The target is XcpX, a GspK family minor pseudopilin of the Pseudomonas aeruginosa type II secretion system: TDSYRTSGLELQSHYDAGLMTPFKLDDGGELRVRIEDPSGRFNLNGLVRKRKVKPDSVKQFRRLLATLGMKEEIVQGLPDRLADWLDADQNPQGEQGAEDNQYLLEAPAYRAANRSFKDVSELRLLKLSEADYRRLLPFVSALPEDAPLNVNTASVPVLAAMFEIDPGQAENIVDARGREGFQSKDDFTKHLTQLGSKTGNVSYAVGTRYFQVISEVSLGDRRQVLVSTLQRGKDGKIRVMARDMGQGGLPIPSTGGDDWKKDER

The starting binder is a nanobody of 118 residues: QVQLVESGGGLVQAGGSLRLSCAASRSSISTYEIGWYRQAPGKQRELVADITPSGRTTYADSVKGRFTIARDNAKNTAYLQMNSLKPEDTAVYYCNALTYYYGSLELWGQGTQVTVSS

In silico complex, binder last:
């Protein structure tokens, strides 16, 4: 059976529950650890599949940005810039000869070899202010292009964008799934149909193979965060896919931001 | 920023009742799923009861019919009414708040001890 397809809620709750009290360190610092499920976010690398841009994914990303209230220039431009970045839109090299191959290796090699994002912080390369980046950060991931969306941990804006429903319908989904989650893809599909929508071409699942371990060490007023993205393979082995030492590409979401709305004048 | 504070734990004889409270500060819990977990010594933490923003409730089989979870959004508080307590219910009880409205955010209280004597 696919035991590695845990809903994500169980693992997140288990690890967080075990680390409620910060650990004291020898130098007087404290350590806090939590686990999050990045497959509940919009996968930036999913705009491309098998070297082709997926128009539905671009539309869904634009819908996410609009749902988040991003500026119109971001809503219109960022999805296209991301698609261009991820797309290997180069013509086959066979039309230009051997010297063009050397030139191509020198000029575009850094792009062609690593088009997928290794972490979300690379999004800053696409004309995104720090404020806009932080606003988007809780809703996006940089997972393998074929990583399915976990509908049991996806947030309201992500569900609304991916399944092209309004936020109220997405709230209904979150409420219906609760902490137990949908037990099968069929259960989710039936619920979506009752809302008057359908899954379309969205790749989704009711569990995850990807986990983020977020480790925060504090000492006095100094704070260091390490985010490790892990993958559990079909063989049961855990692999580290990425580590980010919170110095400029910190992927930790800005929690409690717009939820608070206390600063509306 | 949001803080959860549990209260209402204590020592009670078998067959007795306790009411746990989980009060939130600084923010409304209206969009949060509120859950109660418990952990006995040497055992894994387990979900005992859950209540969604719309008021839908779910219970562990071991407490169905004896425990009732409720929320009062106006008082920014959730409750776990525990009746017909058994020694097996002895554990530290933790309040948990989870929201998916603006990313995934999960918060835990510090825990409150419930001890049920024979």
């Amino acid at each position: 059976t696919d035991s590695y397809r845990t809903s994500g809620l169980e693992l997140q709750s288990h690890y967080d529950a075990g680390l409620m009290t910060p650990f004291k360190l020898d130098d007087g610092g404290e350590l806090r650890v939590r686990i999050e499920d990045p497959s509940g976010r919009f996968n930036l690398n999913g705009l491309v599949r098998k070297r082709k841009v997926k128009p539905d994914s671009v539309k869904q990303f634009r819908r996410l940005l609009a749902t988040l209230g991003m500026k119109e220039e971001i809503v219109q431009g960022l999805p296209d810039r991301l698609a261009d970045w991820l797309d290997a839109d180069q013509n086959p090299q066979g039309e230009q000869g051997a010297e063009d191959n050397q030139y191509l290796l020198e000029a575009p090699a850094y792009r062609a070899a690593n088009r997928s994002f290794k972490d979300v912080s690379e999004l800053r390369l696409l004309k995104l202010s720090e404020a806009d980046y932080r606003r988007l950060l809780p809703f996006v991931s940089a997972l393998p292009e074929d990583a399915p969306l976990n509908v049991n941990t996806a947030s309201v804006p992500v569900l609304a964008a991916m399944f092209e429903i309004d936020p109220g319908q997405a709230e209904n989904i979150v409420d219906a799934r609760g902490r137990e989650g949908f037990q099968s893809k069929d259960d989710f599909t039936k619920h979506l149909t009752q809302l008057g929508s359908k899954t379309g071409n969205v790749s989704y699942a009711v569990g995850t193979r990807y986990f983020q371990v977020i480790s925060e060490v504090s000492l006095g007023d100094r704070r260091q965060v390490l985010v490790s993205t892990l993958q559990r393979g079909k063989d049961g082995k855990i692999r580290v896919m990425a580590r980010d030492m919170g110095q400029g590409g910190l992927p930790i979401p800005s929690t409690g931001g717009d939820d608070w709305k206390k600063d509306e004048r | 920023q949001v803080q959860l504070v549990e209260s209402g734990g204590g020592l009670v004889q078998a067959g007795g009742s306790l009411r746990l409270s989980c009060a939130a500060s600084r923010s409304s819990i209206s969009t949060y799923e509120i859950g109660w977990y418990r952990q006995a010594p040497g055992k894994q933490r387990e979900l005992v009861a859950d209540i969604t923003p719309s008021g839908r409730t779910t219970y562990a089989d071991s407490v169905k019919g004896r425990f009732t979870i409720a929320r009062d959004n106006a008082k920014n508080t959730a409750y776990l009414q525990m009746n017909s307590l058994k020694p097996e219910d002895t554990a530290v009880y933790y309040c948990n708040a989870l929201t998916y409205y603006y990313g995934s955010l999960e918060l835990w209280g510090q825990g409150t001890q419930v001890t049920v004597s024979s």

All complexes here are computed models, and all binding outcomes are predictions drawn from them. Residues are numbered sequentially along each chain, without an antibody numbering scheme.

The site centers on target residues Glu171 to Glu180. Target Arg179 meets the binder's CDR1, CDR3 and framework, along with Asp50 of CDR2, while target Asp175 hydrogen bonds to CDR2. CDR3 also reaches the region around target Val156, and the framework rests against a target helix bearing Ala17 and Met20.

Round 1 makes p.Thr99Ile in CDR3, where threonine has no steady target contact. Under this mutation, predicted affinity goes down sharply. The variant has no reliable pose, and the contacts do not explain the loss.

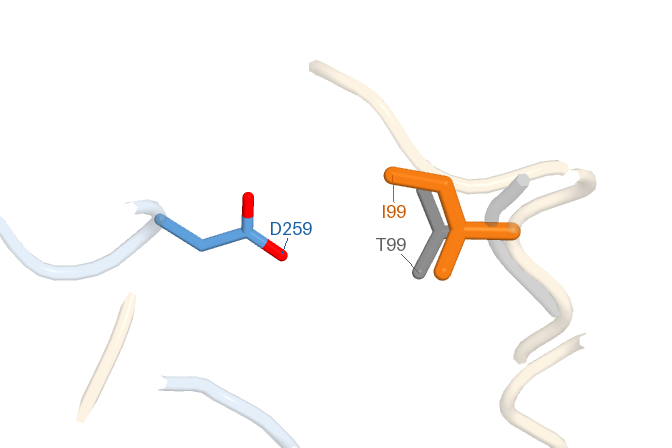
Mutation p.Thr99Ile is overlaid on the earlier pose near target Asp259, with the old side chain gray, the new one orange and the target blue. Here and below, any dashes link polar atoms that lie close in one sampled model; the description keeps to bonds found in a majority of the models.

Round 2 tries p.Tyr101Arg in CDR3, replacing a ring that lies against target Val156 and Glu171. Predicted binding with arginine improves. It forms a salt bridge with Glu171, suggesting that this acidic spot prefers an opposite charge to an aromatic surface. The variant becomes the running best.

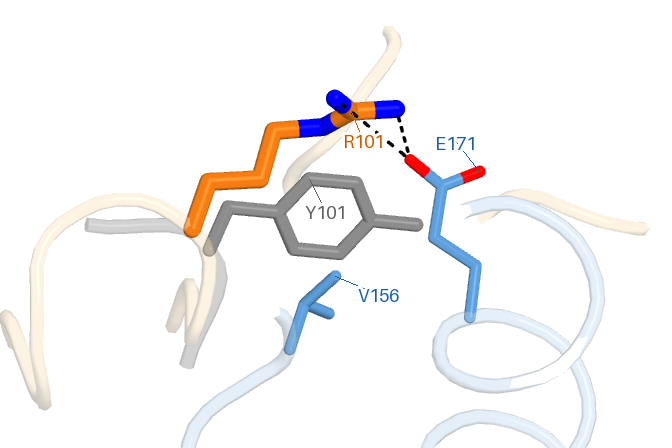
Mutation p.Tyr101Arg with target Val156 and Glu171.

Round 3 makes p.Glu33Asp in CDR1. The glutamate touches target Gly178 and has a backbone hydrogen bond to target Arg179. As a result of the mutation, computed affinity decreases. That bond survives, but the pose shifts, and both the Gly178 contact and binder Ser54's backbone bond to target Asp175 disappear. The shorter side chain may hold its charge in a less comfortable place.

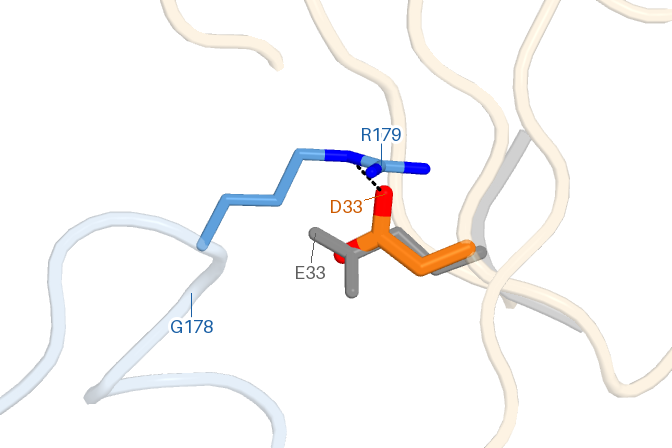
Mutation p.Glu33Asp with target Gly178 and Arg179.

Round 4 tests p.Leu105Glu in CDR3, where leucine grazes target Pro253 and Thr255. Introducing glutamate lowers predicted affinity. It finds no steady partner, so it may give up light nonpolar contact for nothing in return.

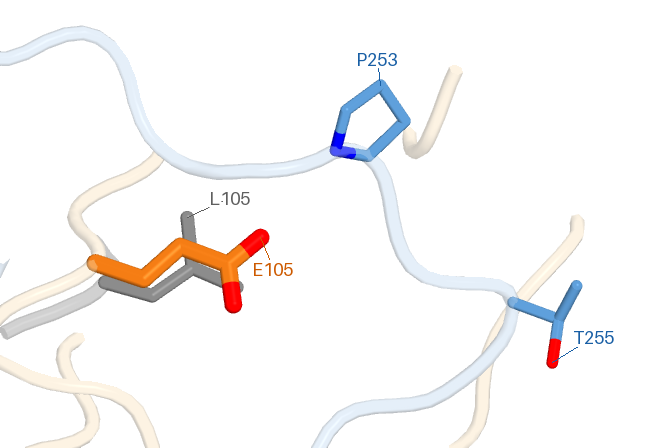
Mutation p.Leu105Glu with target Pro253 and Thr255.

Round 5 makes p.Gly103Trp in CDR3, where glycine brushes target Pro138, Phe139 and Ser155. The variant is modelled as a severely compromised binder. It cannot be placed with confidence, perhaps because the loop needs glycine's small size or backbone freedom.

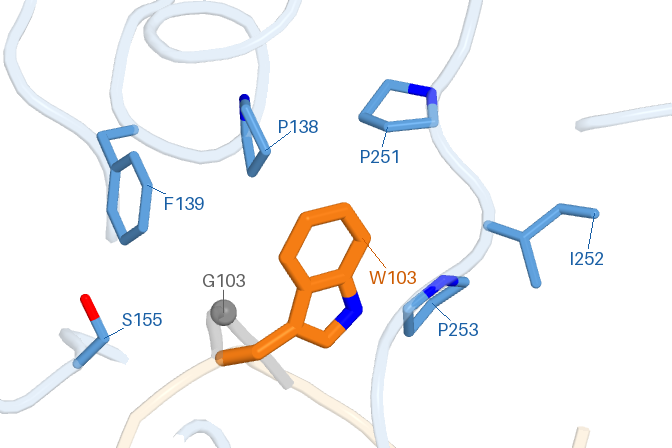
Mutation p.Gly103Trp with target residues including Pro138, Phe139 and Ser155.

Round 6 tries p.Asn96Trp in CDR3, replacing a residue that hydrogen bonds to target Arg179. Under this mutation, expected affinity falls steeply. No convincing pose emerges; the large indole probably crowds the arginine while removing its polar partner.

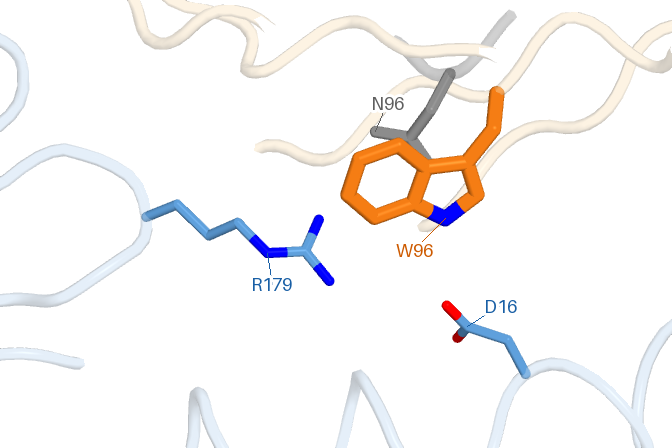
Mutation p.Asn96Trp with target Asp16 and Arg179.

Round 7 makes p.Ser104Trp at a CDR3 serine without lasting target contact. Predicted binding with tryptophan worsens greatly. The pose is uncertain, so contacts offer no explanation, though a broad, rigid ring may fit poorly here.

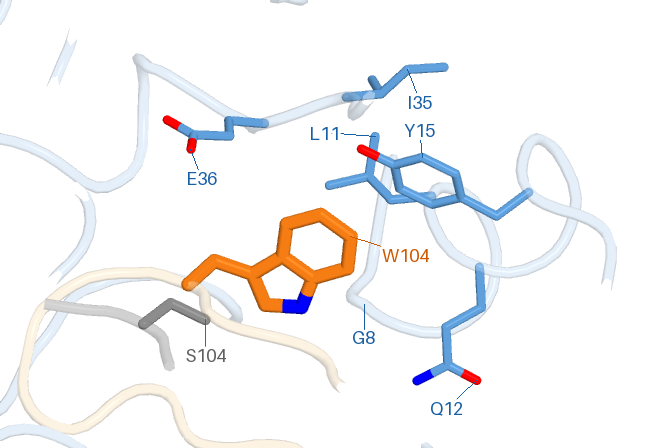
Mutation p.Ser104Trp with target residues including Leu11, Gln12 and Tyr15.

Round 8 tests p.Arg56Val in CDR2. The arginine hydrogen bonds to the backbone of target Asp175 and Ala176 and forms a salt bridge with Asp175. As a result of the mutation, computed affinity decreases drastically. No dependable pose remains, plausibly because valine has neither the reach nor the polar groups for those interactions.

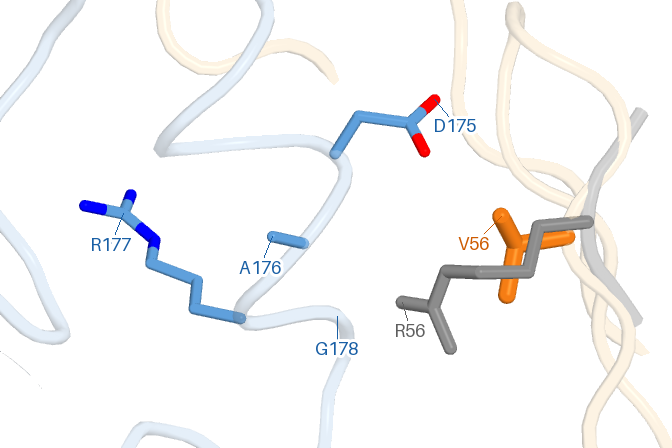
Mutation p.Arg56Val overlaid on the earlier pose, with target Asp175 through Gly178.

Round 9 makes p.Leu105Ile at the CDR3 leucine that skims target Pro253 and Thr255. Introducing isoleucine leaves predicted affinity about unchanged. It only grazes target Asp258, and this peripheral position seems to accept a similar nonpolar residue more readily than an acid. The running best keeps leucine.

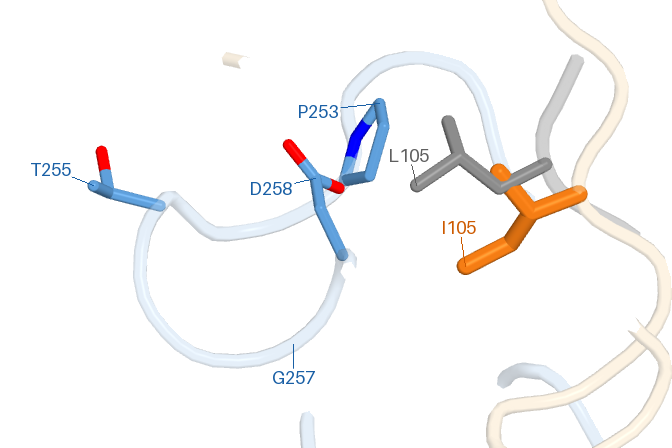
Mutation p.Leu105Ile with target Pro253, Thr255, Gly257 and Asp258.

Round 10 tries p.Glu33Gly, removing the CDR1 side chain beside target Gly178. The variant is modelled as an improved binder. The pose shifts, the backbone bond to target Arg179 persists, and binder Gln44 now meets target His14. Since aspartate fares worse than glutamate, shortening alone is an unlikely explanation; shedding the negative charge may be what helps. Gly33 joins Arg101 in the running best.

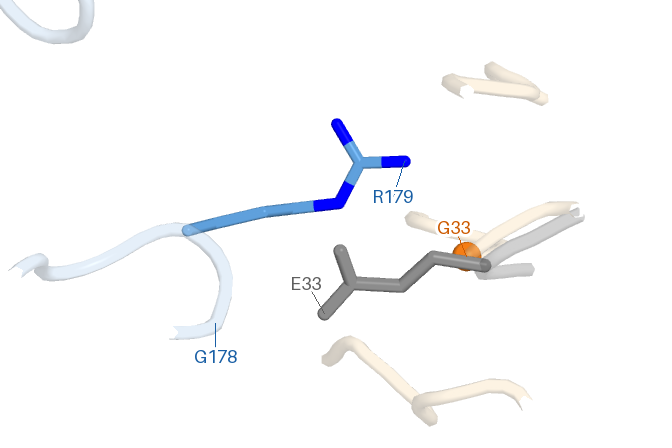
Mutation p.Glu33Gly with target Gly178 and Arg179.

Round 11 makes p.Ser104Arg in CDR3, where serine still lacks a steady partner. Under this mutation, predicted affinity goes up. Arginine settles against target Gln12 as the pose shifts, although binder Arg45 loses its hydrogen bond to the backbone of target Ala17. Unlike tryptophan, a flexible chain can presumably reach the helix while leaving its charged tip in water. The mutation is carried forward.

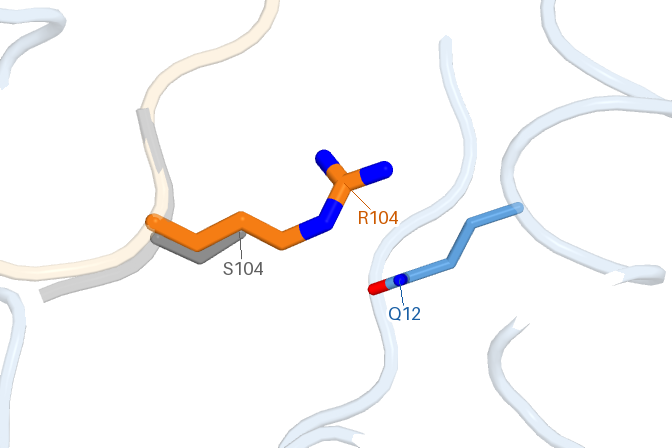
Mutation p.Ser104Arg with target Gln12.

Round 12 tests p.Gly35Pro in CDR1, where glycine lightly touches target Arg179. Computed binding with proline worsens severely. Proline presses against Arg179, but the pose moves, binder Gly33 and Asn96 lose their backbone bonds to that arginine, and binder Gln44 leaves target His14. The added packing apparently cannot repay the lost hydrogen bonds.

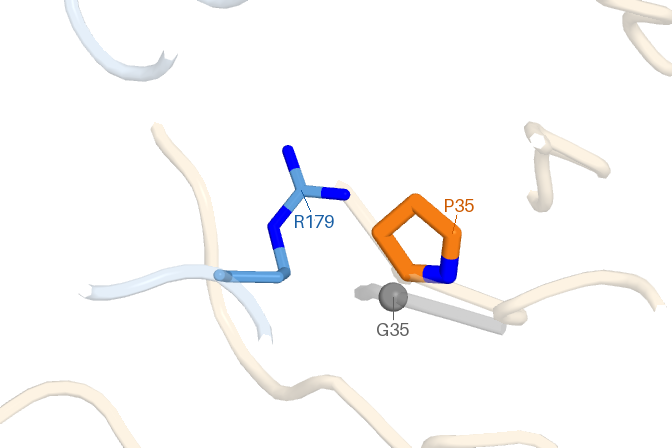
Mutation p.Gly35Pro with target Arg179.

Round 13 makes p.Tyr100Thr in CDR3. The tyrosine nestles among target Thr153, Ser155, Val174 and Arg177, and its backbone bonds to that of target Val156. As a result of the mutation, expected affinity decreases. In a shifted pose, threonine hydrogen bonds to Arg177 and binder Arg101 takes over the Val156 bond, but framework contacts are lost, including binder Tyr37's bond to target Arg179. The ring probably fills space that threonine cannot.

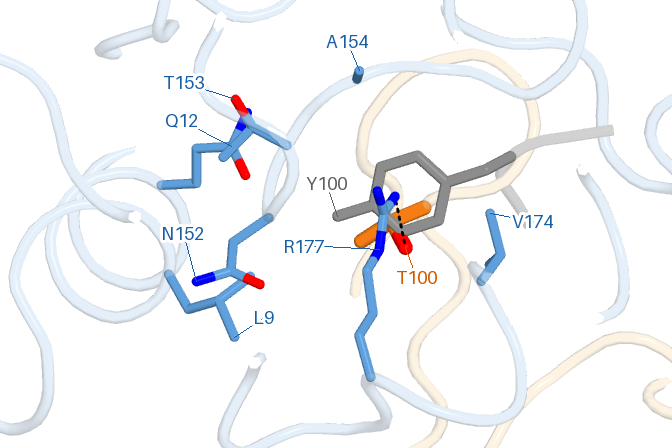
Mutation p.Tyr100Thr with target residues including Thr153, Val174 and Arg177.

Round 14 tries p.Thr58Leu in CDR2, where threonine rests on target Glu180. Introducing leucine leaves predicted affinity essentially level. The Glu180 contact remains, suggesting that either side chain serves. Elsewhere, gains such as binder Asp50's salt bridge to target Arg179 may offset binder Gln44's departure from target His14. Threonine stays.

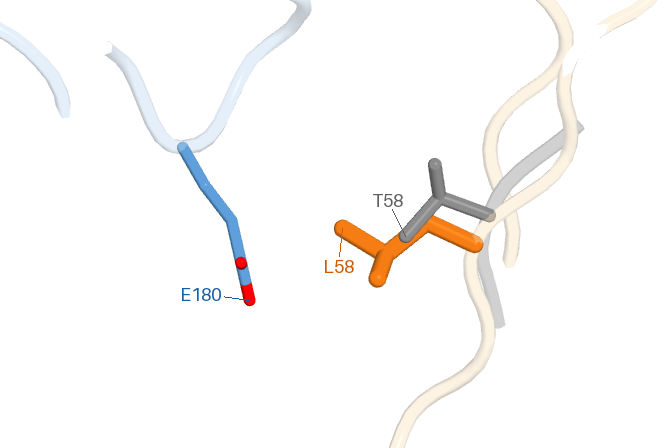
Mutation p.Thr58Leu with target Glu180.

Round 15 makes p.Ala97Pro in CDR3, where alanine just reaches target Arg179. The variant is predicted to be a badly compromised binder. Its placement is unresolved; proline, with its constrained backbone and missing amide hydrogen, may distort the segment carrying binder Asn96 and Leu98.

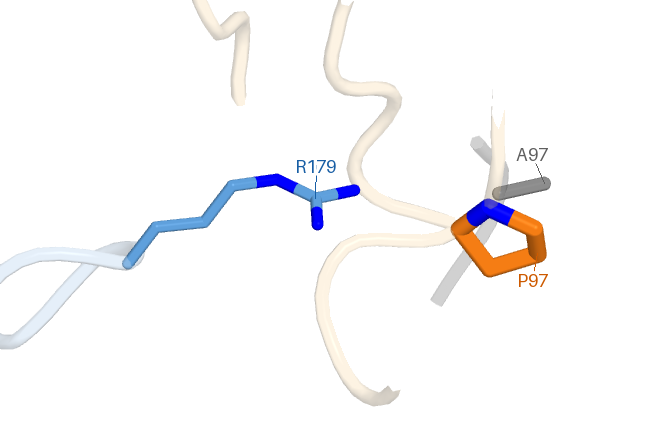
Mutation p.Ala97Pro overlaid on the earlier pose, with target Arg179.

Round 16 tests p.Gly33Ser in CDR1, where glycine's backbone bonds to target Arg179. Under this mutation, computed affinity holds roughly steady. The bond survives a shift in pose, with binder Asp50 gaining a salt bridge to Arg179 and binder Gln44 losing target His14. A small, neutral residue seems sufficient, and the running best retains glycine.

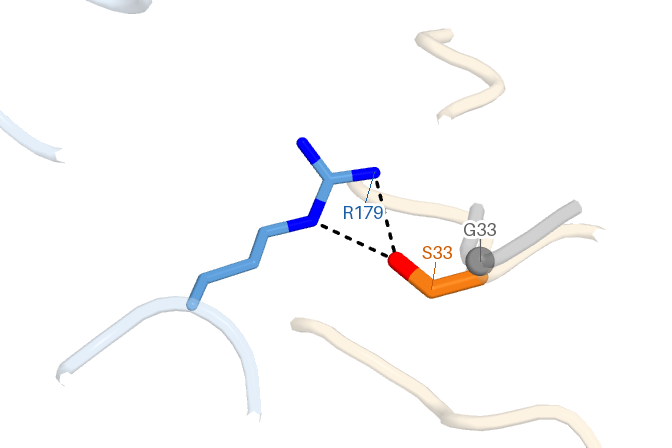
Mutation p.Gly33Ser with target Arg179.

Round 17 makes p.Leu98Trp in CDR3, where leucine lies against target Arg179. Predicted binding with tryptophan worsens dramatically. No trustworthy pose is found, which suggests little room for extra bulk beside the arginine.

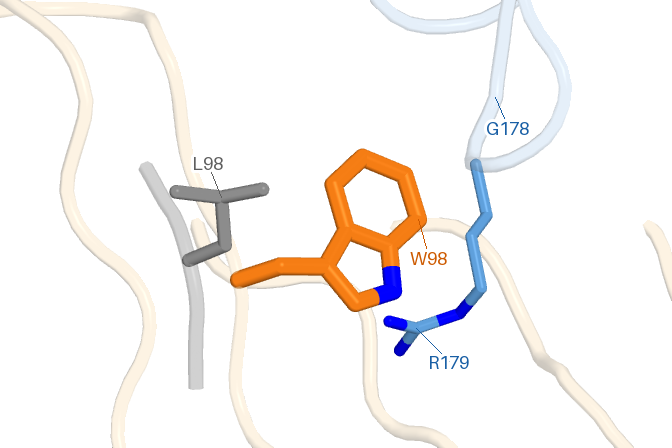
Mutation p.Leu98Trp with target Gly178 and Arg179.

The best design overall combines p.Glu33Gly, p.Tyr101Arg and p.Ser104Arg. It has a confidently modelled interface and is predicted to bind far better than the start: QVQLVESGGGLVQAGGSLRLSCAASRSSISTYGIGWYRQAPGKQRELVADITPSGRTTYADSVKGRFTIARDNAKNTAYLQMNSLKPEDTAVYYCNALTYRYGRLELWGQGTQVTVSS

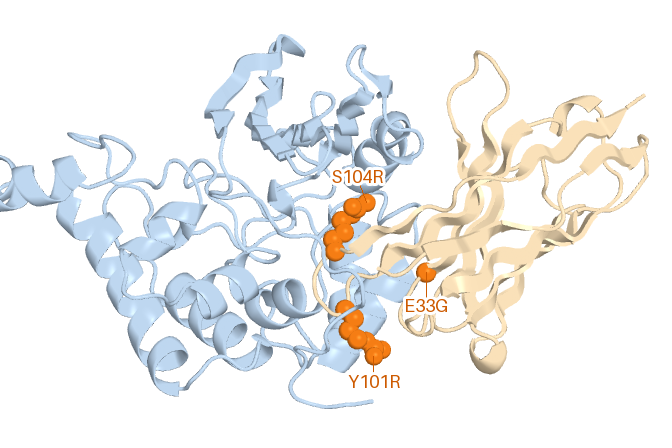
The final complex, with the target pale blue, the binder pale orange and the side chains that differ from the start as orange spheres.

The predictions favor a binder that fits closely around target Arg179. Binder Tyr37, Asn96 and the backbone at position 33 supply hydrogen bonds, while Leu47, Asp50 and Leu98 supply packing. Position 33 does best small and uncharged, as glycine or serine. Nearby, binder Thr52, Ser54 and the long, positive Arg56 hold target Asp175.

In CDR3, the models favor a space-filling tyrosine at 100, an arginine at 101 to pair with target Glu171, and a flexible arginine at 104 to reach target Gln12. There is some latitude at binder position 58, which takes threonine or leucine, and at 105, which takes leucine or isoleucine.

The same predictions argue against acids at binder positions 33 and 105, proline at 35 and 97, and tryptophan at 96, 98, 103 and 104, as well as valine at 56, threonine at 100 and isoleucine at 99. Even a binder residue with little target contact, such as Thr99 or Gly103, can matter greatly to predicted binding.